The target is TrbC, a pilin assembly protein of the type-F conjugative transfer system: MKKSLVPLFAGITAVMNVQAQGLQVDSTVNETAYFLSASVPEKDLAMLMKAAEEHDIPVYFRGLISDSMEKTAKYIMYMVTTYRVKGIQIDPVRFDRYGVKQVPALVKKCGDRFDIVYGNIALKQAIEMINTRGECNFTE

The starting design is a 66-residue minibinder: QKKELRKIFKDYLEDNDLDEEDVKEILKLMEQLLKVADKQGQKDVPLPSPSEIILESKDGTEIHFQ

A model of the two together, with the target as the first chain:
Amino acid sequence: MKKSLVPLFAGITAVMNVQAQGLQVDSTVNETAYFLSASVPEKDLAMLMKAAEEHDIPVYFRGLISDSMEKTAKYIMYMVTTYRVKGIQIDPVRFDRYGVKQVPALVKKCGDRFDIVYGNIALKQAIEMINTRGECNFTE
Amino acid sequence: QKKELRKIFKDYLEDNDLDEEDVKEILKLMEQLLKVADKQGQKDVPLPSPSEIILESKDGTEIHFQ
């Protein structure tokens, strides 16, 4: 079965999602990656980033906020100094690798397979969902 | 663009009384943004927030949660 063909009105899934996701995954490496963006309200964003730090999970942004180096630098410096967040990386390739459609998104890759949890939930809960219901339920 | 970015970081570091840990993190950010400046078309296009919790596998199987 059973892909859900009911891409929500979010509309993102209709165009690029399926084919690109599977072709670019390196089958020899496991990883866990947390995908966020400035579209998440700043207090929630700080909380999620702190949780990722506690779990030693890298955080990825896709690129520049409003296509502006200045806005991106200022926003992240504000987040660092206000909330003491750490570990932000900018990596659009990882977004494309897993076909990340929405944020927040937690990806867990095992070999040539991966699971994605989408949703505004605590990182701990996203990890538990993969560990109980996903294909990549390892603790390695 | 790199010149502007370096000036932004320099001004911020000089204008604020930051502790060593924050300075270290801000310098890491500068390095990341300089790498992005060399690559075109890398926008942080805001992705929509999900309306529900979804577990998706690589093969497209989805589980939706309440």
């Amino acid at each position: 079965m059973k892909k859900s063909l009911v891409p929500l009105f979010a509309g993102i899934t209709a165009v690029m999602n399926v084919q690109a996701q599977g072709l670019q995954v390196d089958s020899t490496v496991n990883e866990t990656a947390y995908f966020l963006s400035a579209s998440v309200p700043e207090k929630d964003l700080a909380m999620l980033m702190k949780a990722a730090e506690e779990h030693d999970i890298p955080v990825y942004f896709r690129g520049l906020i409003s296509d502006s180096m200045e806005k991106t630098a200022k926003y992240i410096m504000y987040m660092v100094t206000t909330y003491r967040v750490k570990g932000i990386q900018i990596d659009p390739v990882r977004f494309d690798r897993y076909g990340v459609k929405q944020v927040p998104a937690l990806v867990k890759k095992c070999g040539d397979r991966f699971d994605i949890v989408y949703g505004n939930i605590a990182l701990k809960q996203a990890i538990e969902m993969i560990n109980t219901r996903g294909e990549c339920n390892f603790t390695e | 663009q790199k010149k502007e970015l370096r000036k932004i970081f320099k001004d911020y570091l000089e204008d604020n009384d930051l502790d060593e840990e924050d300075v270290k993190e801000i310098l890491k950010l500068m390095e990341q943004l300089l790498k992005v400046a060399d690559k075109q078309g890398q926008k942080d296009v805001p992705l929509p927030s999900p309306s529900e919790i979804i577990l998706e596998s690589k093969d497209g199987t989805e589980i939706h949660f309440q």

The site has two main parts. The binder's helices lie against the target helix carrying Met69, Ala73, Ile76 and Met77, while its first strand pairs with the target strand from Phe114 to Tyr118. Between them, a long binder loop passes target Leu64, Pro92 and Val103. All structures and outcomes here are computed predictions about the interface, not measurements. Each variant makes its swaps in the parent, the best binder so far, and only a better variant replaces that parent.

Problem: Does swapping Asp44 to Gln in the long loop reduce the binder's affinity?

Solution: No, predicted affinity seems steady. Asp44 rests on target Gly63 and Leu64, with a backbone hydrogen bond to the latter. Gln only grazes Leu64, though binder Glu56 gains a hydrogen bond to target Tyr118.

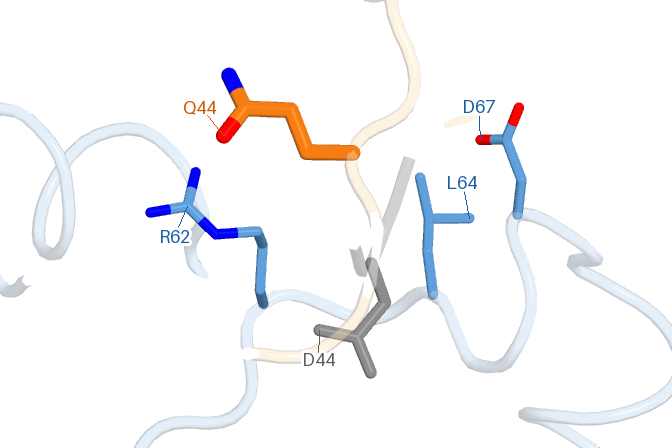
Asp44 to Gln near target Arg62, Leu64 and Asp67, with the old side chain gray, the new one orange and target residues blue. Dashes in these pictures mark polar contacts in a single prediction; the discussion ignores those that don't recur across predictions.

Problem: How do Leu33 to Lys in the second helix and Asp59 to Gln between the strands affect the bound state?

Solution: It is predicted to be destabilised. Leu33 sits against target Met69, Ala73 and Ile90, and Asp59 lies near the like charge of target Glu135. The variant cannot be placed reliably, so it is only an inference that the nonpolar patch resists a charged lysine.

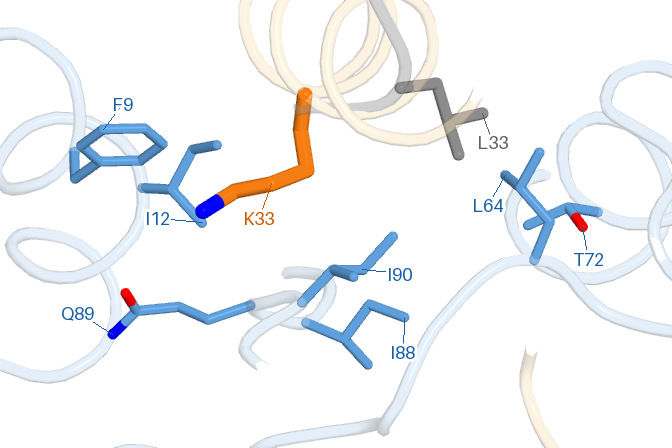
Leu33 to Lys, with target Leu64, Thr72 and Ile90.

Problem: Is the variant with loop swaps Leu47 to Tyr and Glu52 to Ile a stronger binder than the parent?

Solution: No, it is modelled as equivalent. Position 47 leaves target Phe95 and Lys101 through Val103 for Val40, Pro41 and Pro104, adding a hydrogen bond to Asn120. Binder Val45 covers some of the vacated surface, perhaps compensating. Position 52 loses only faint contacts.

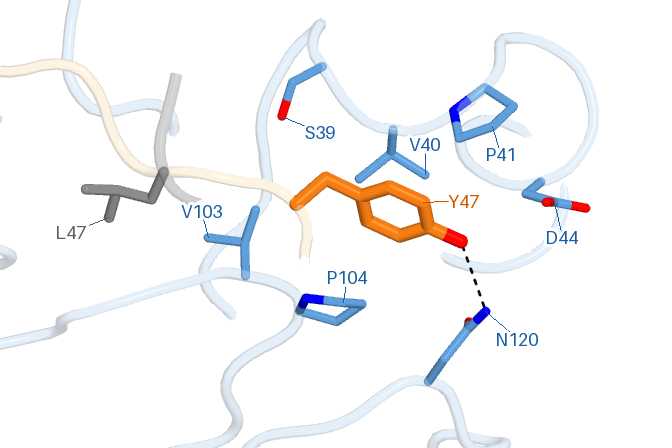
Leu47 to Tyr, with target Ser39, Val40, Pro41, Pro104 and Asn120.

Problem: Does Lys58 to Pro, just past the first strand, make a better or a worse binder?

Solution: Neither; predicted binding stays comparable. Lys58 hydrogen-bonds to the backbones of target Asp112 and Phe114. Proline, which has no amide hydrogen to donate, makes neither bond, but nestling against target Arg113, Phe114 and Glu135 may offset the loss.

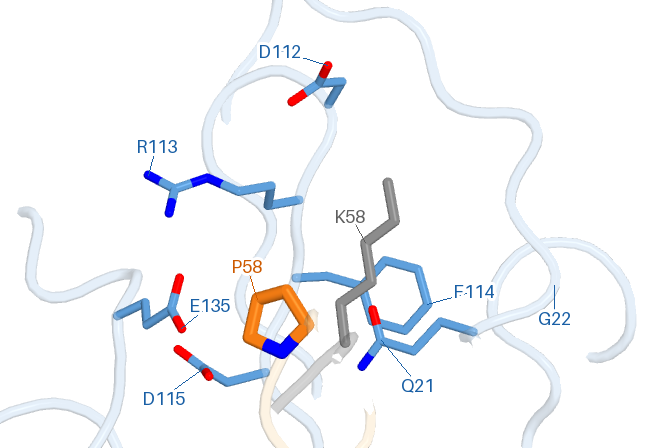
Lys58 to Pro, with target Asp112, Arg113, Phe114 and Glu135.

Problem: What does Leu55 to Met, in the first strand, do to recognition of the target?

Solution: Computed recognition looks essentially the same. Leucine touches target Asp115 and Arg133, and the longer methionine also reaches Val117, Ile130 and Gly134. The extra contact brings no evident benefit.

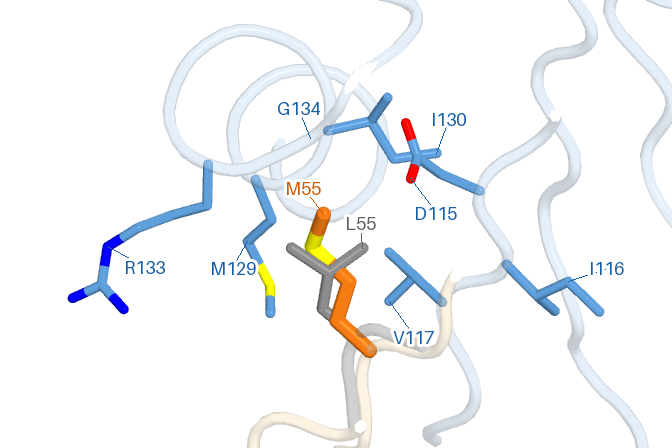
Leu55 to Met, with target Asp115, Val117, Ile130 and Arg133.

Problem: Do the loop swaps Lys43 to Asn and Lys58 to Val lower affinity?

Solution: No, affinity is expected to hold. Asn43 stays against target Asp67 and adds a hydrogen bond to it. Val58 loses the bond to target Asp112 but keeps the backbone bond to Phe114 and touches Arg113. Neither lysine seems essential.

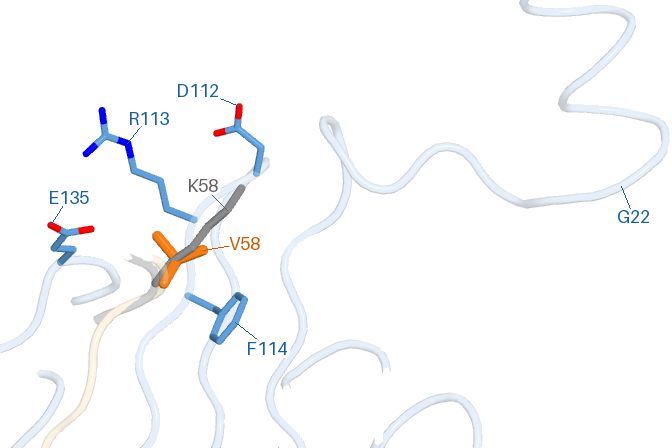
Lys58 to Val, with target Asp112, Arg113 and Phe114.

Problem: How would you characterise the impact on the bound state of Gln32 to Ser in the second helix and Pro48 to Ile in the long loop?

Solution: The modelled bound state is stabilised, and this variant becomes the parent. Both old residues merely brush the target. Ser32 fits against target Gln89 and Ile90, hydrogen-bonding to the Ile90 backbone. Ile48 lies on target Gln102, Tyr118 and Gly119 and forms a backbone bond with Val103, plausibly through the amide hydrogen that proline lacks. Either swap, or both, may be responsible.

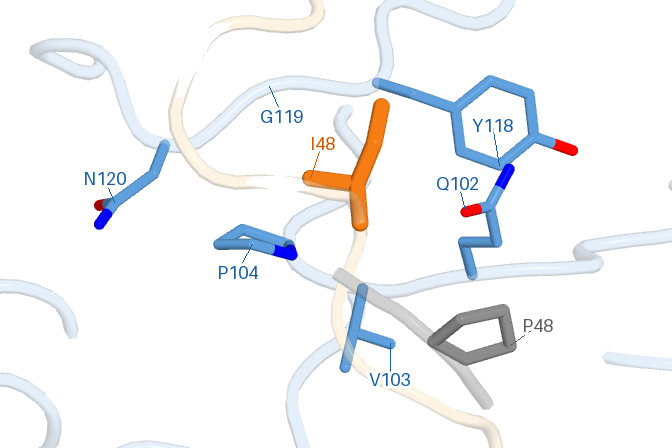
Pro48 to Ile, with target Gln102, Val103, Tyr118 and Gly119.

Problem: With Leu18 to Asn between the helices and Leu33 to Phe in the second helix, is the variant stronger than the parent?

Solution: Yes, it is predicted to be stronger, and both swaps carry forward. Phe33 keeps leucine's contacts with target Met69, Ala73 and Ile90 and adds Thr72 and Ile76, while Asn18 largely lets go of target Thr81. The ring probably fills the nonpolar patch more fully, although its effect is not isolated.

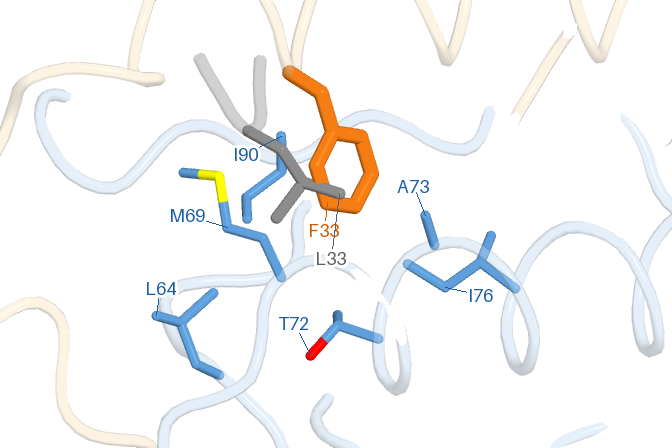
Leu33 to Phe, with target Met69, Thr72, Ala73, Ile76 and Ile90.

Problem: Could you assess whether Leu29 to Tyr in the second helix, with Ile48 to Trp, makes a better or a worse binder?

Solution: A far worse binder, by prediction. Tyr29 reaches beyond target Ile76 to Val80 and Gly87, and Trp48 abandons the Val103 backbone bond for the surface around target Ser39 and Pro104. The binder shifts, and its first helix loses contacts with target Glu70 and Lys74. One or both rings may be too bulky for the parent's fit.

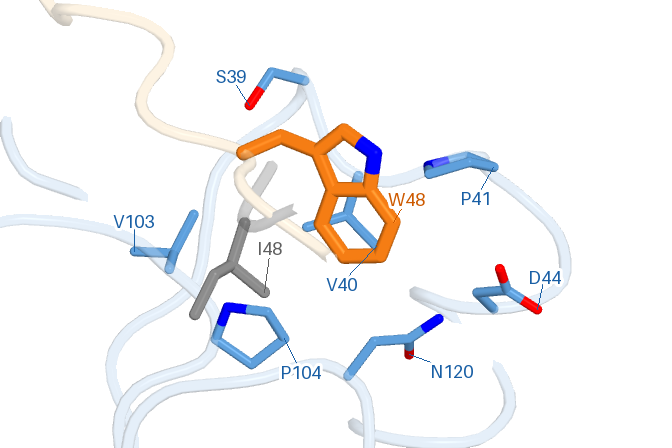
Ile48 to Trp, with target Ser39, Val40, Pro41, Pro104 and Asn120.

Problem: Can you help me understand how Leu29 to Ile alone affects recognition?

Solution: Predicted recognition suffers. Both side chains touch target Ile76, so the local contacts do not explain it, though binder Glu56 loses its hydrogen bond to target Tyr118. Isoleucine branches next to the backbone and may suit the helix less well.

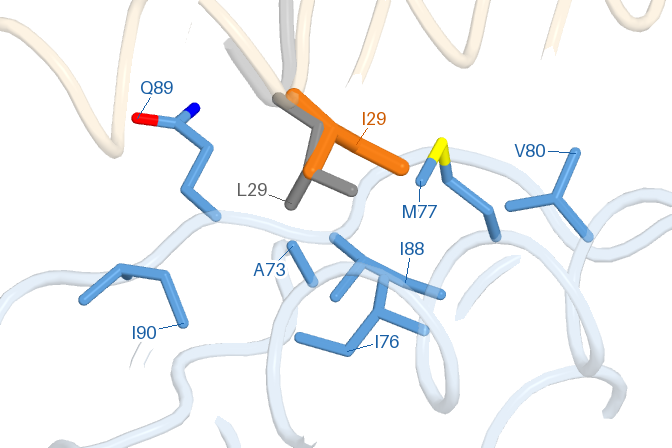
Leu29 to Ile, with target Ala73, Ile76, Met77 and Val80.

Problem: Does Gln40 to Glu, in the long loop, reduce affinity?

Solution: No, computed affinity seems unchanged. Neither residue makes lasting contact with the target, so the new charge presumably faces solvent.

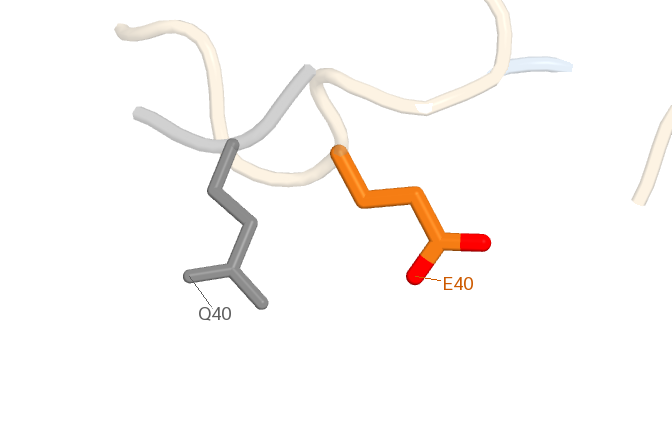
Gln40 to Glu, with no target residue close enough to be drawn.

Problem: What happens to the bound state with Leu55 to Val and Lys58 to Leu?

Solution: It is destabilised in the model. The shorter Val55 trades target Asp115 and Arg133 for Val117 and Met129. Leu58 touches target Arg113 but loses the bonds to Asp112 and Phe114. Proline at 58 gives up those bonds without penalty, so Val55 or the combination may be the cause.

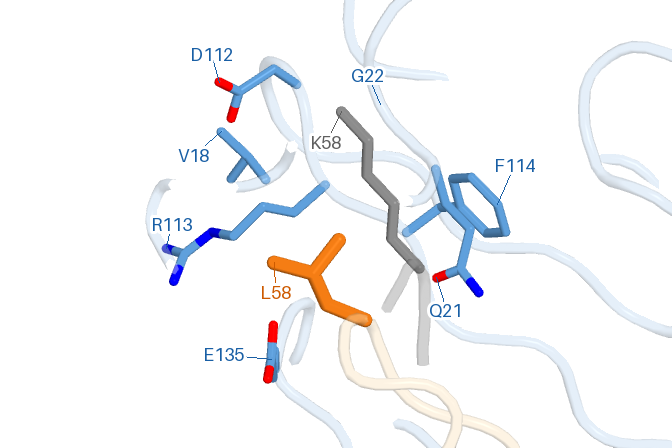
Lys58 to Leu, with target Asp112, Arg113 and Phe114.

Problem: Does Leu29 to Arg, with Ile63 to Met in the second strand, give a stronger binder than the parent?

Solution: No, it is predicted to be far weaker. No dependable bound arrangement emerges, so the new contacts are unknown. Ile63 only skims target Arg133, whereas Leu29 rests on nonpolar target Ile76, making a charge at 29 the likelier difficulty.

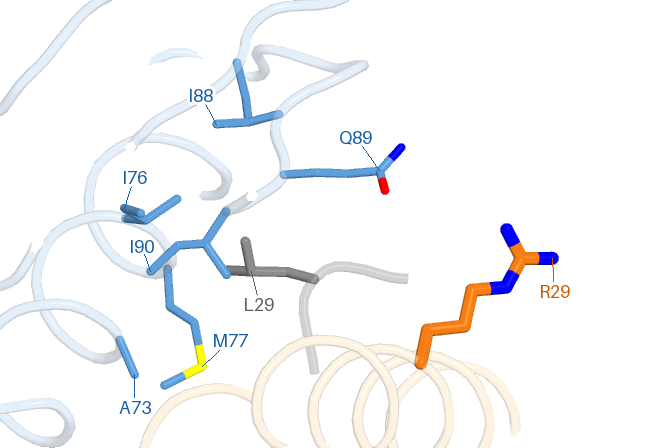
Leu29 to Arg, laid onto the parent's pose beside target Ala73, Ile76 and Met77.

Problem: Would Leu29 to Phe and Ile63 to Tyr make this binder better or worse?

Solution: Worse, according to the prediction. Phe29 keeps target Ile76 and adds Ile88, but binder Phe33 loses Ile76, and binder Ser32 and Val36 also shed contacts. Two rings a helical turn apart may crowd each other. Tyr63, like isoleucine, hardly reaches target Arg133.

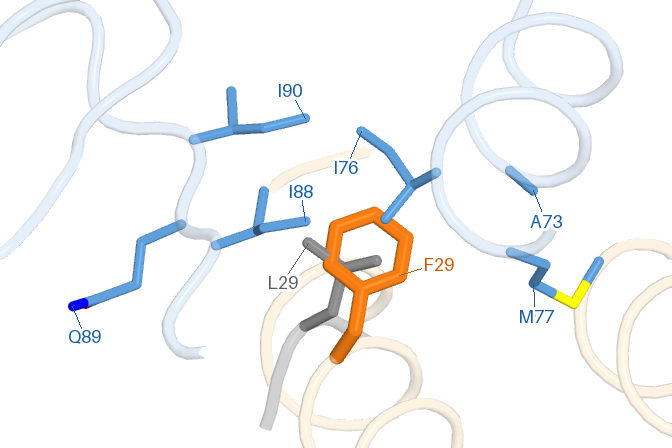
Leu29 to Phe, with target Ile76, Ile88 and Ile90.

Problem: How does Gln42 to Leu, in the long loop, affect recognition?

Solution: Predicted recognition improves, and this variant becomes the parent. Gln42 leans only on target Pro92 by this stage. Leucine keeps that contact, settles against target Leu64 and restores a backbone hydrogen bond to it, while binder Asp44 gains a bond to target Ser37. A nonpolar side chain between two nonpolar partners likely anchors the loop.

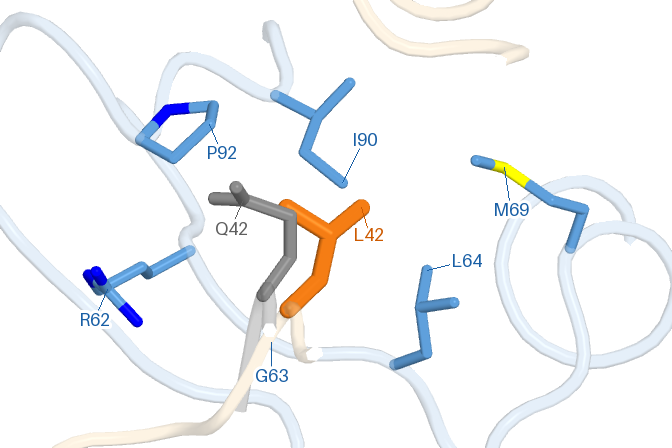
Gln42 to Leu, with target Gly63, Leu64 and Pro92.

Problem: Do Pro50 to Ala in the long loop and Phe65 to Trp in the second strand reduce affinity?

Solution: Yes, modelled affinity seems to decrease. Position 50 still grazes target Asn120 and position 65 still rests on target Met129, so the contacts leave the decline unexplained.

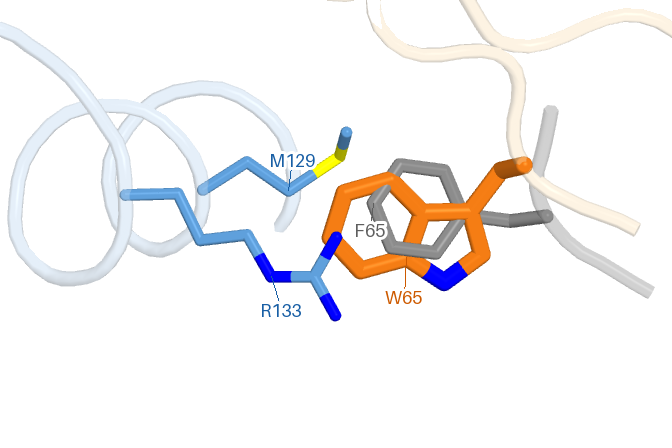
Phe65 to Trp, with target Met129 and Arg133.

Problem: What is the impact on the bound state of Asn18 to Tyr and Ala37 to Met, in the loops flanking the second helix?

Solution: The computed bound state is about the same. Tyr18 meets target Thr81 more fully than asparagine does, while Met37, like alanine, scarcely touches target Met69. Closer contact with Thr81 appears to add little.

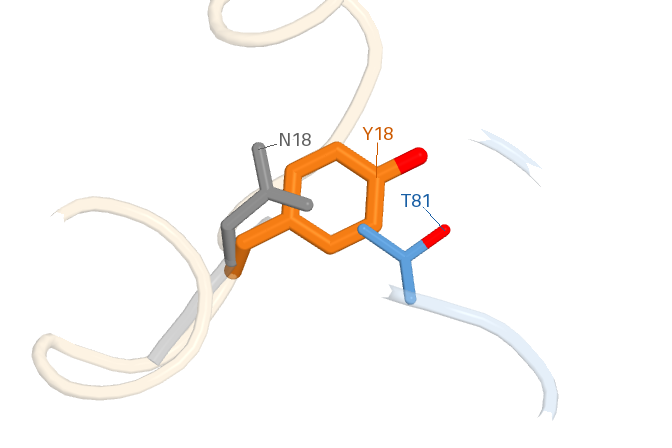
Asn18 to Tyr, with target Thr81.

Problem: Is the variant with Asp19 to Trp, between the helices, and Phe65 to Leu stronger than the parent?

Solution: No, it is expected to be much weaker. Asp19 forms a salt bridge with target Arg84, whereas tryptophan finds no stable partner, and binder Asp22 loses packing against target Thr81 and Arg84. Leu65 still touches target Met129. The lost charge pair is a plausible cause, but removing the ring at 65 may contribute.

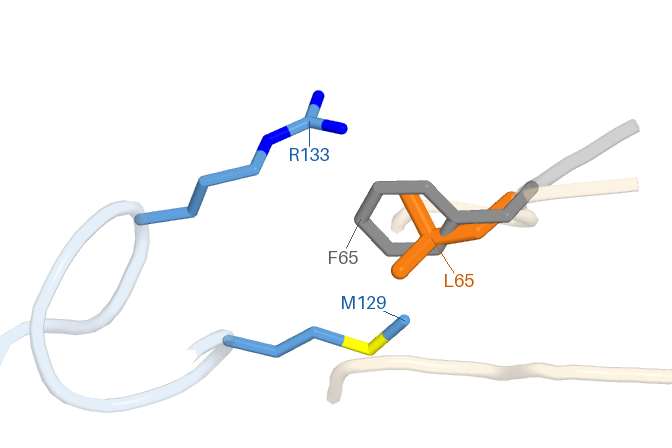
Phe65 to Leu, with target Met129 and Arg133.

The best design overall combines Leu18 to Asn, Gln32 to Ser, Leu33 to Phe, Gln42 to Leu and Pro48 to Ile. Its interface is confidently modelled, and it is predicted to bind far better than the start.

Its sequence is: QKKELRKIFKDYLEDNDNDEEDVKEILKLMESFLKVADKQGLKDVPLISPSEIILESKDGTEIHFQ

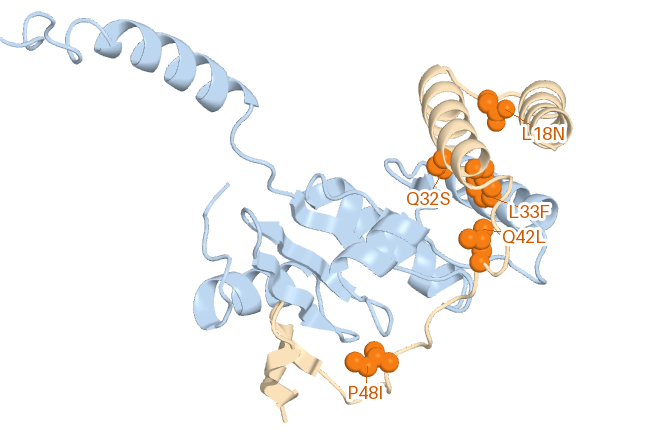
The final complex, with the target pale blue, the binder pale orange and side chains that differ from the start as orange spheres.

Against the target's helix, the predictions favor a closely fitted nonpolar face. Binder Phe9, Tyr12 and Ile26 cover target Met77, and Phe33 spans target Met69, Ile76 and Ile90, with a small Ser32 bonding to the target backbone beside it. Position 29 does best as leucine: every variant with isoleucine, a ring or a charge there fares worse, though only isoleucine is tested alone. At the edge, acidic binder residues 19, 21 and 22 complement target Arg84 and Lys86.

In the long loop, the predictions favor medium-sized nonpolar side chains, Leu42 and Ile48, with backbone bonds to target Leu64 and Val103. In the strands, they favor keeping the backbone pairing of binder Ile54 and Glu56, with leucine or methionine at 55 and phenylalanine at 65. Binder positions 40, 43, 44 and 47 tolerate the swaps tried, and 58 accepts proline or valine. The paired swaps suggest avoiding positive charge at 29 or 33, tryptophan at 48, valine at 55 and loss of the acid at 19.